Tuning a minibinder against the 197R phosphatase domain

The binder covered a largely helical surface on the tyrosine-protein phosphatase domain of putative tyrosine phosphatase 197R, from Invertebrate iridescent virus 6. Aliphatic and aromatic side chains there formed a hydrophobic patch, accompanied by polar residues and short stretches of loop. Every structure and binding outcome described here came from computation, and nothing was measured.

Target sequence: RPTLGSLSDKKALFGGYPTQEQVYLLESIGVEWFVDLTLGNEKRTTPYIIQNKEKYITFPIMDQRVPENIIEFVKFINKLVNIISGLTDCEKLYIHCKGGHGRSGLIAATLLCVMDEISPEKAIKETTLSHPQTKAQCNFLHYLFGSQNINND

Starting binder sequence: MKYVLTEKQIEEGTEYYDELVSKSKKKYPEPKGYTKKERKRFYRNVMKDAQPAIQILFKLLRINSR

In silico complex, binder last:
């Protein structure tokens, strides 16, 4: 069962690999952009079709791991923030991996740290508490943002 | 909203990252015929030394996305 979450006034949704029926439902509630974090040939991931093929974004991350190319990851997050910031009130974006936890949770936590200015510790709790996350993924979030000095800013 | 990370900011951040990676590789010579453990340690050291460039880019993302 895919896990569904949201942030930023419920414009960004997170979950697992959708079936075609789930894609139709997502589109019916305003999802325009689909962001696929899977590695193409993962088990039980049947490719789906969306209305606007140009609004399908891929950024493959190995299951239970972190992005391999950090500069490409910066560019990817920049793109997502730009898209989310430009969505109309009726538009949404759906970010998914296979199960809707580890990899999607990492992206959700990253976006929370960037867009909602919360700490990595809080973002991890808000996005990953329902399912186990790997130490590597949690350490990666701290690598990006670092632990802030509690006495300052 | 119109300047999350600009193309120039990404270019400058990438140049700084590459500089830190290059300096790190001079400090930790790449092992020849190295084991899996040595390769992992080498990569970890490079990423640690390059961290400041990545954190600057994410601080800029935070500021510009407010």
């Amino acid at each position: 069962r895919p896990t569904l979450g949201s942030l930023s006034d419920k414009k960004a949704l997170f979950g697992g690999y959708p079936t075609q029926e789930q894609v139709y439902l997502l589109e019916s509630i305003g999802v325009e952009w689909f962001v696929d974090l899977t590695l193409g040939n993962e088990k039980r991931t049947t490719p789906y079709i969306i209305q606007n093929k140009e609004k399908y974004i891929t950024f493959p991350i190995m299951d239970q791991r972190v992005p391999e190319n950090i500069i490409e990851f910066v560019k990817f997050i920049n793109k997502l923030v730009n898209i989310i910031s430009g969505l109309t009130d009726c538009e949404k974006l759906y970010i998914h991996c296979k199960g809707g936890h580890g990899r999607s949770g990492l992206i959700a936590a990253t976006l929370l740290c960037v867009m909602d200015e919360i700490s990595p510790e809080k973002a991890i709790k808000e996005t990953t508490l329902s399912h186990p996350q790997t130490k590597a993924q949690c350490n990666f979030l701290h690598y990006l943002f670092g632990s802030q000095n509690i006495n300052n800013d | 909203m119109k300047y999350v990370l600009t193309e120039k900011q990404i270019e400058e951040g990438t140049e700084y990252y590459d500089e830190l990676v290059s300096k790190s590789k001079k400090k930790y010579p790449e092992p020849k015929g190295y084991t899996k453990k040595e390769r992992k340690r080498f990569y970890r050291n490079v990423m640690k030394d390059a961290q400041p460039a990545i954190q600057i880019l994410f601080k800029l993302l935070r500021i510009n996305s407010r």

The binder was 66 residues long, so any higher residue number belongs to the target. In the starting model, its V4 and L5, in the opening loop, lay against target V81 and N78, while I10, T14 and Y17 of helix 1 covered K75, I71 and I70. Helix 2 supplied the remaining contacts, from M47 to S65. A script chose the substitutions, and each design was compared with the parent sequence, meaning the best design up to that point.

1. With V4W and R62N, predicted binding was weaker. In the opening loop, W4 kept valine's contact with V81 and added hydrogen bonds to N82 and S85. On helix 2, R62 had hydrogen-bonded to the backbone of C113 and I118, whereas the shorter N62 bonded to the backbone of V114 and rested against E117. Losing arginine's reach may have outweighed the new loop contacts, though neither substitution was tested alone.

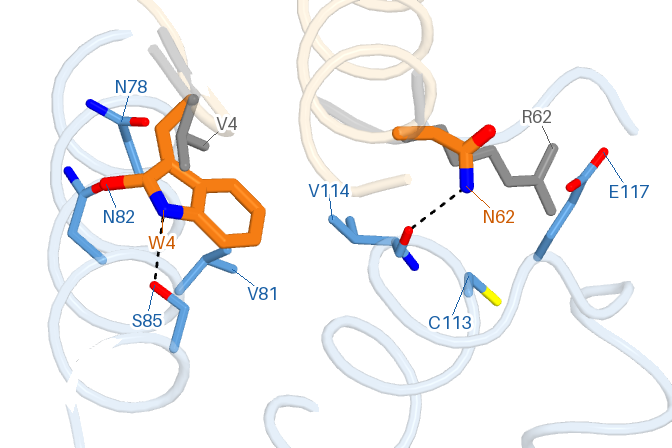
Binder substitutions R62N and V4W, with old side chains in gray, new ones in orange, and target residues including V81, N82, V114 and E117 in blue. Throughout, dashed lines are the polar contacts of just the one model drawn; the discussion ignores those that don't recur across predictions.

2. Q55N and R66Q together were predicted to improve binding. On helix 2, Q55 had hydrogen-bonded to the backbone of Y143, and N55 bonded to that of L144 as well. At the binder's tail, R66 had only grazed E117, but Q66 lay against it and formed a hydrogen bond. Binder I54 also gained contact with L144. The shorter amide at position 55 may have seated the helix more snugly, although either substitution could have been responsible. This design became the parent sequence.

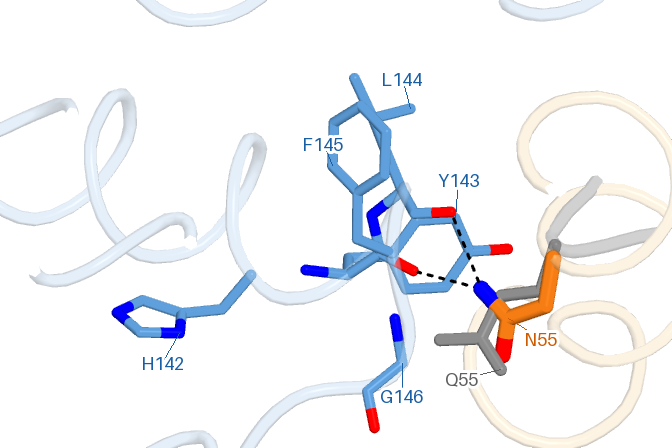
Binder substitution Q55N beside the target stretch from H142 to G146.

3. The design carrying S24I and M47R came out far behind in the prediction. S24, on helix 1, had made no lasting target contact, while M47, on helix 2, had leaned on Y143 and hydrogen-bonded to it through its own backbone. The variant could not be placed reliably, so its contacts were unknown. A charge beside the hydrophobic patch may have been costly, or I24 may have disturbed the binder's fold.

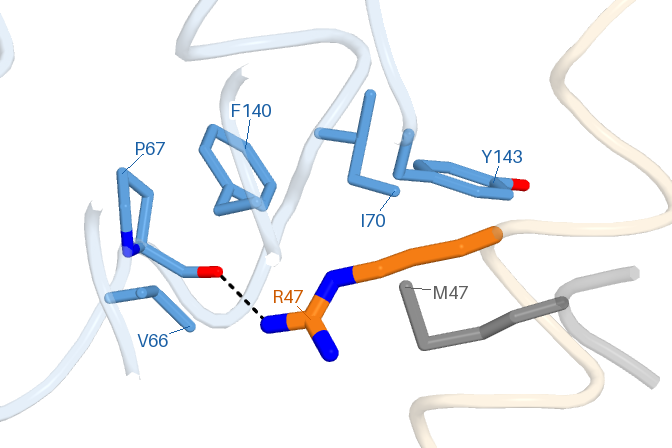
Binder substitution M47R with target P67, I70, F140 and Y143.

4. E19D with L57F left predicted binding essentially unchanged. Position 19, on helix 1, did not engage the target with either acid. On helix 2, L57 had touched V74, and the larger F57 reached I71 too. The site appeared to have room for an aromatic ring, but the added contact brought no evident benefit, and the parent sequence was kept.

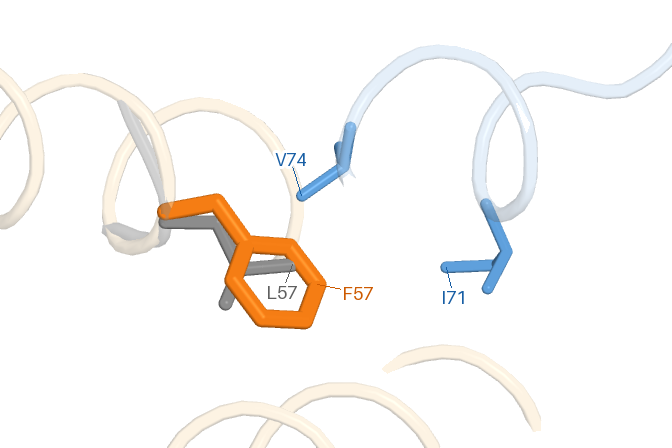
Binder substitution L57F next to target I71 and V74.

5. L5I and Q51I were predicted to impair binding severely. In the parent's opening loop, L5 had rested on N78 and bonded to it through its backbone, while Q51 of helix 2 had lain against Y143 and hydrogen-bonded to the target backbone there. No dependable arrangement emerged for the new complex. An isoleucine side chain cannot hydrogen-bond as glutamine does, and its branching near the backbone might also have strained the loop at position 5.

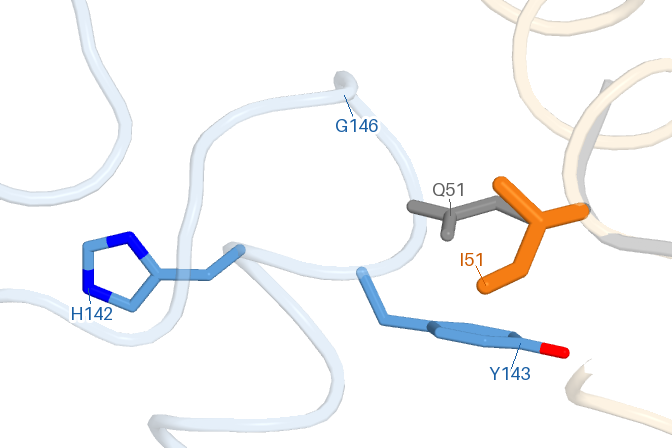
Binder substitution Q51I near target H142, Y143 and G146.

6. Combining R44Y with F58L, both on helix 2, gave a design that underperformed in silico. R44 had merely brushed D153, and Y44 found no consistent partner. F58 had nestled among F73, V74, I77, V114, L144 and F145, of which L58 retained only V74, L144 and F145. Binder L61 picked up I77, while Y17 lost I70. Leucine probably filled this hydrophobic pocket less completely than the ring had.

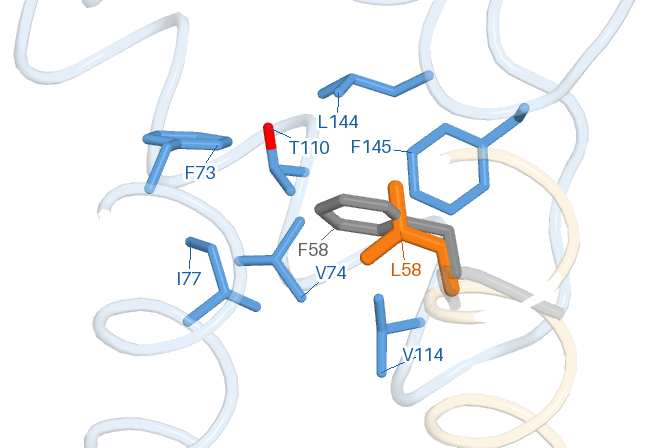
Binder substitution F58L amid target F73, V74, I77, V114, L144 and F145.

7. L5M plus I54V was predicted to diminish binding. M5 preserved the loop's interactions with N78 and added V74, and V54 on helix 2 met I70, Y143 and L144 just as isoleucine had. Nearby, however, binder F58 lost I77 and V114, while L61 gained I77. A small change in how the helix sat may have loosened the ring's fit, a reminder to look beyond the substituted residues.

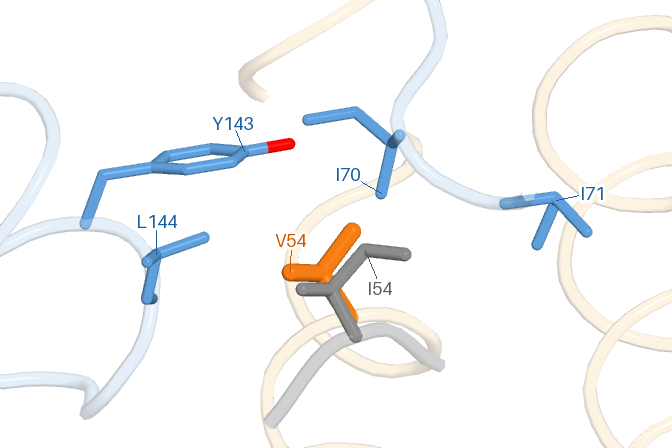
Binder substitution I54V with target I70, I71, Y143 and L144.

8. The R44K and S65W design came out behind in the prediction. K44 lacked arginine's faint contact with D153. Near the end of helix 2, W65 hydrogen-bonded to the backbone of V114, as serine had, and also spread over V81, V114 and M115. These contacts did not explain the decline, since covering more hydrophobic surface would ordinarily be expected to help.

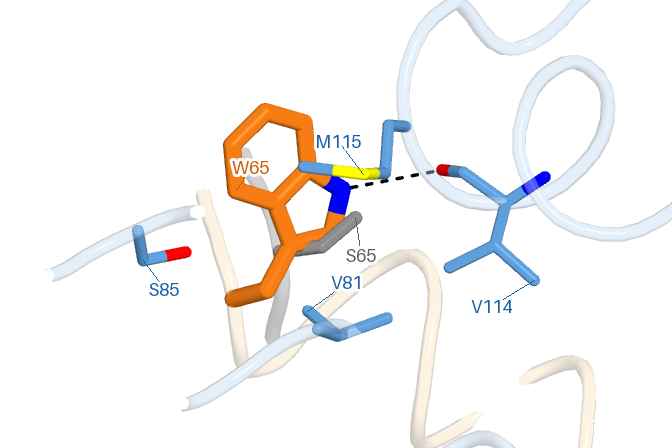
Binder substitution S65W alongside target V81, S85, V114 and M115.

9. Pairing Y17I with R44K made predicted binding weaker. From helix 1, Y17 had covered I70 and I71, whereas I17 only skimmed I71. K44 again gave up the marginal contact with D153. Isoleucine was probably too short to replace the ring, but both designs containing R44K fell behind, so that substitution could have contributed.

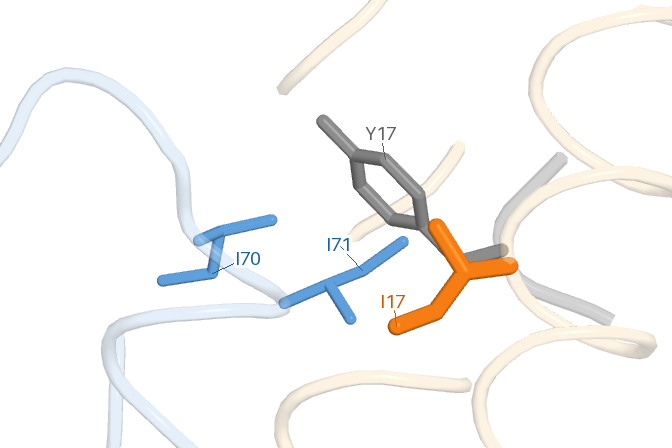
Binder substitution Y17I opposite target I70 and I71.

10. R44H and L61N were predicted to diminish binding sharply. R44 had been at the fringe of the interface, but L61, also on helix 2, had sat against N78 and V114. The model gave no trustworthy placement for the variant. A plausible cause was the polar amide of N61, which would have to shed water to lie beside the hydrophobic patch.

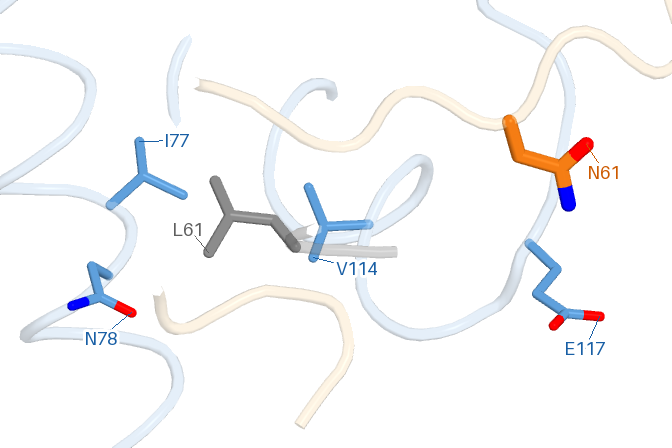
Binder substitution L61N, overlaid on the parent's pose, with target I77, N78, V114 and E117.

11. A design with R62L and S65E underperformed by a wide margin in silico. R62 had bonded to the backbone of C113 and I118 and lain against F145, whereas L62 simply touched V114 and E117. E65 lost serine's bond to the V114 backbone and made no stable contact in its place. Both substitutions removed side-chain hydrogen-bond donors, which the target's backbone carbonyls in this region probably favored.

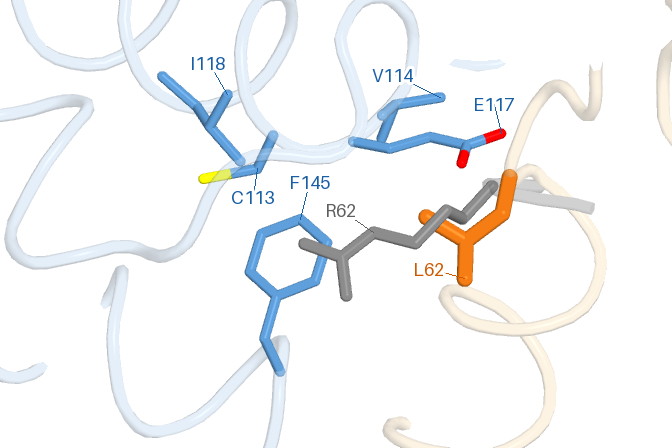
Binder substitution R62L with target C113, V114, E117, I118 and F145.

12. F58A together with R62V was predicted to impair binding. Of the pocket that had surrounded F58, alanine reached only F145. V62 touched E117 and F145 without arginine's hydrogen bonds, and binder Y17 lost I70. An emptied pocket and missing polar links could both have mattered, although the contacts did not reveal why the setback was milder than in design 11.

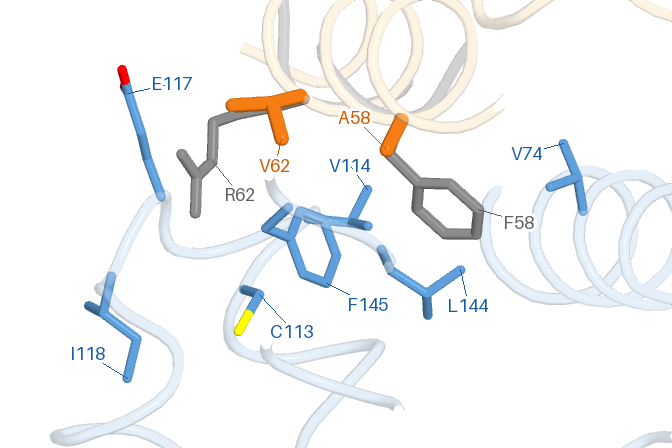
Binder substitutions F58A and R62V among target V74, V114, E117, L144 and F145.

13. After I54L and R62K, predicted binding was much weaker. L54 held on to I70 and Y143 but lost L144, and binder Y17 again parted from I70. K62 lay against C113, V114 and F145 without making arginine's bonds to the target backbone. Positive charge alone may not have sufficed, since lysine lacks the broad, flat guanidinium group that can bridge separate carbonyls. The altered branching at position 54 could also have played a part.

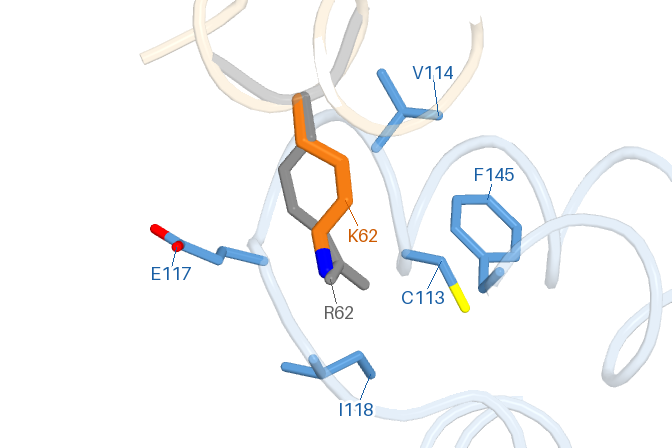
Binder substitution R62K beside target C113, V114, I118 and F145.

14. A50V with R62W fell far behind the parent sequence in the prediction. Position 50, on helix 2, scarcely reached Y143 with either side chain. W62 leaned on V114 and E117 but did not reproduce the bonds to C113 and I118, and the contact between binder Y17 and I70 disappeared. Bulk seemed a poor replacement for arginine's geometry, though valine, which favors helices less than alanine, might have added to the loss.

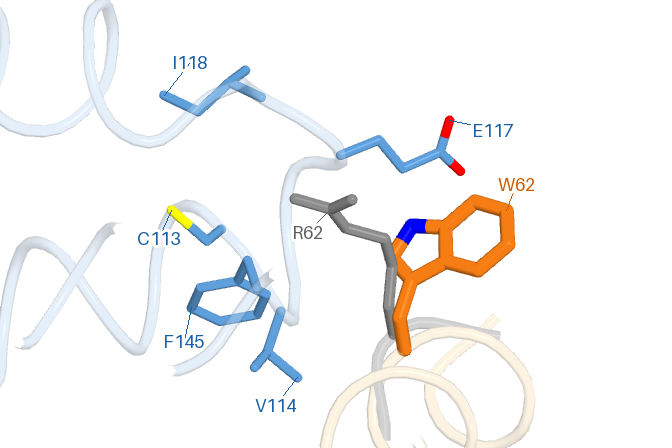
Binder substitution R62W near target C113, V114, E117 and I118.

15. N55H and R62L were predicted to impair binding greatly. H55 kept the hydrogen bond to the Y143 backbone but touched L144 without bonding to it. L62 once more met V114 and E117 in place of arginine's partners. Both designs containing R62L suffered large losses, which pointed toward position 62 without isolating it.

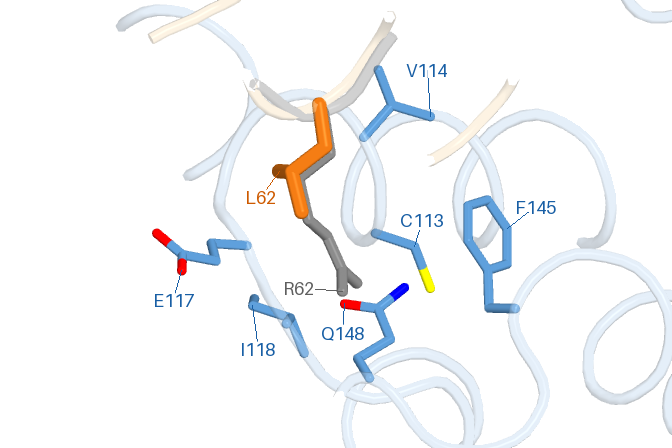
Binder substitution R62L with target C113, V114, E117, I118, F145 and Q148.

16. The design with Y16L and N64L outperformed the parent sequence in silico. Neither position 16 on helix 1 nor position 64 on helix 2 made sustained target contact, before or after, but binder L61 gained a contact with V81. The effect was presumably indirect, perhaps through leucine's preference for helices or better packing within the binder. Both substitutions were carried into the new parent sequence.

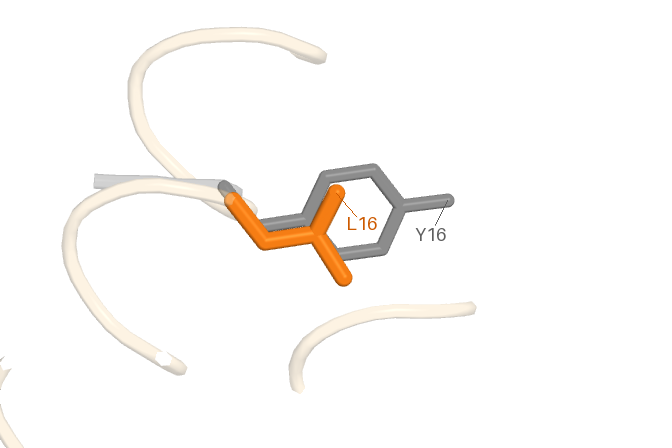
Binder substitution Y16L, with no target residue near enough to be shown.

17. G13F and P31L made predicted binding far weaker. Position 13 on helix 1 and position 31 in the connecting loop had no persistent target contact in either design. Even so, the binder shifted on the target: its V4 and L61 both lost N78, and F58 lost I77. Replacing a tiny glycine or a rigid proline may have reshaped the scaffold that held the interface residues in place.

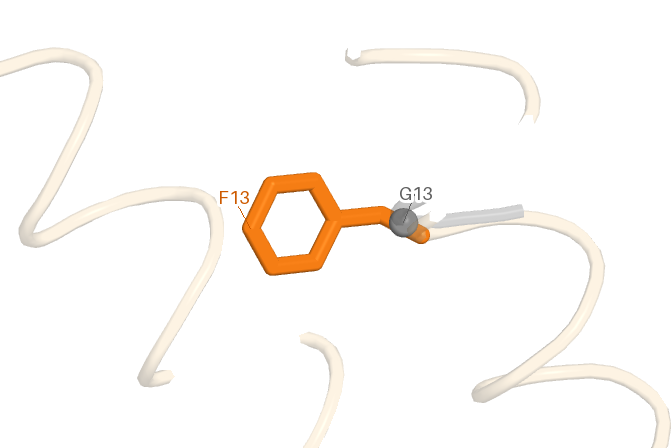
Binder substitution G13F, with no target residue within drawing range.

18. With A50V and P52A, both on helix 2, the design underperformed heavily in silico. A50 had made only glancing contact with Y143, and P52 had not engaged the target. The variant's position was too uncertain for contacts to explain the result. Proline may have helped shape the helix, or valine may have fitted poorly, as the other design containing A50V also fell far behind.

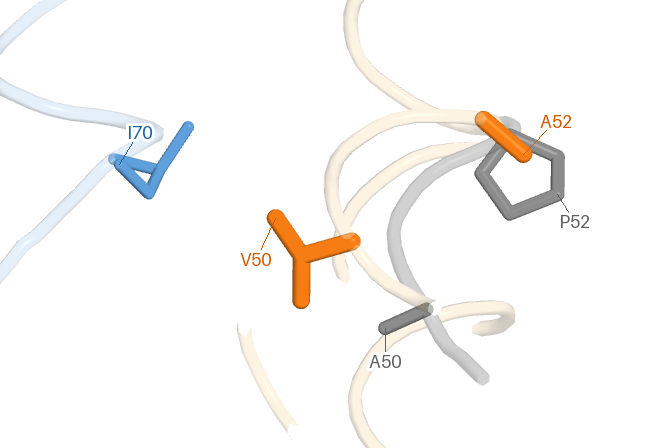
Binder substitutions A50V and P52A with target I70.

The best design overall was design 16, which carried Y16L, Q55N, N64L and R66Q. Its predicted binding was stronger than that of the starting binder, and its interface was modelled with confidence.

Final binder sequence: MKYVLTEKQIEEGTELYDELVSKSKKKYPEPKGYTKKERKRFYRNVMKDAQPAINILFKLLRILSQ

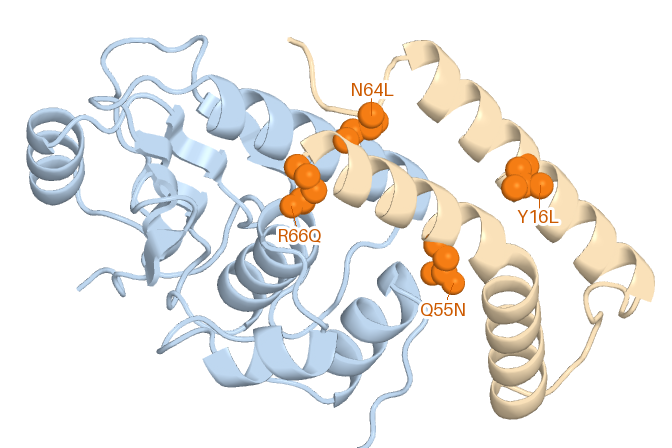
The whole final complex, with the target in pale blue, the binder in pale orange, and side chains that differ from the start as orange spheres.

Because substitutions always came in pairs, the preferences at individual positions remained inferences. The predictions favored a hydrophobic face on binder helix 2, with the aromatic F58 in the pocket lined by F73, V74, I77, V114, L144 and F145, flanked by the aliphatic I54 and L61. Position 57 accepted leucine or phenylalanine. At the edges, the preferred design kept the ring of Y17 over I70 and I71, the nonpolar M47 against Y143, and V4 and L5 against N78.

Around that core, the predictions favored side chains able to donate hydrogen bonds to the target backbone: Q51 to Y143, N55 to Y143 and L144, S65 and Q66 to V114, and R62 to C113 and I118. Every design that replaced R62 fell behind, even the one with lysine. The models also disfavored designs that shrank F58 or Y17, put polar or charged residues at positions 61 or 47, or added tryptophan at positions 4 or 65 despite the extra contacts. Away from the main contacts, they favored leucines at positions 16 and 64 together, and leaving G13, P31, A50 and P52 as they were.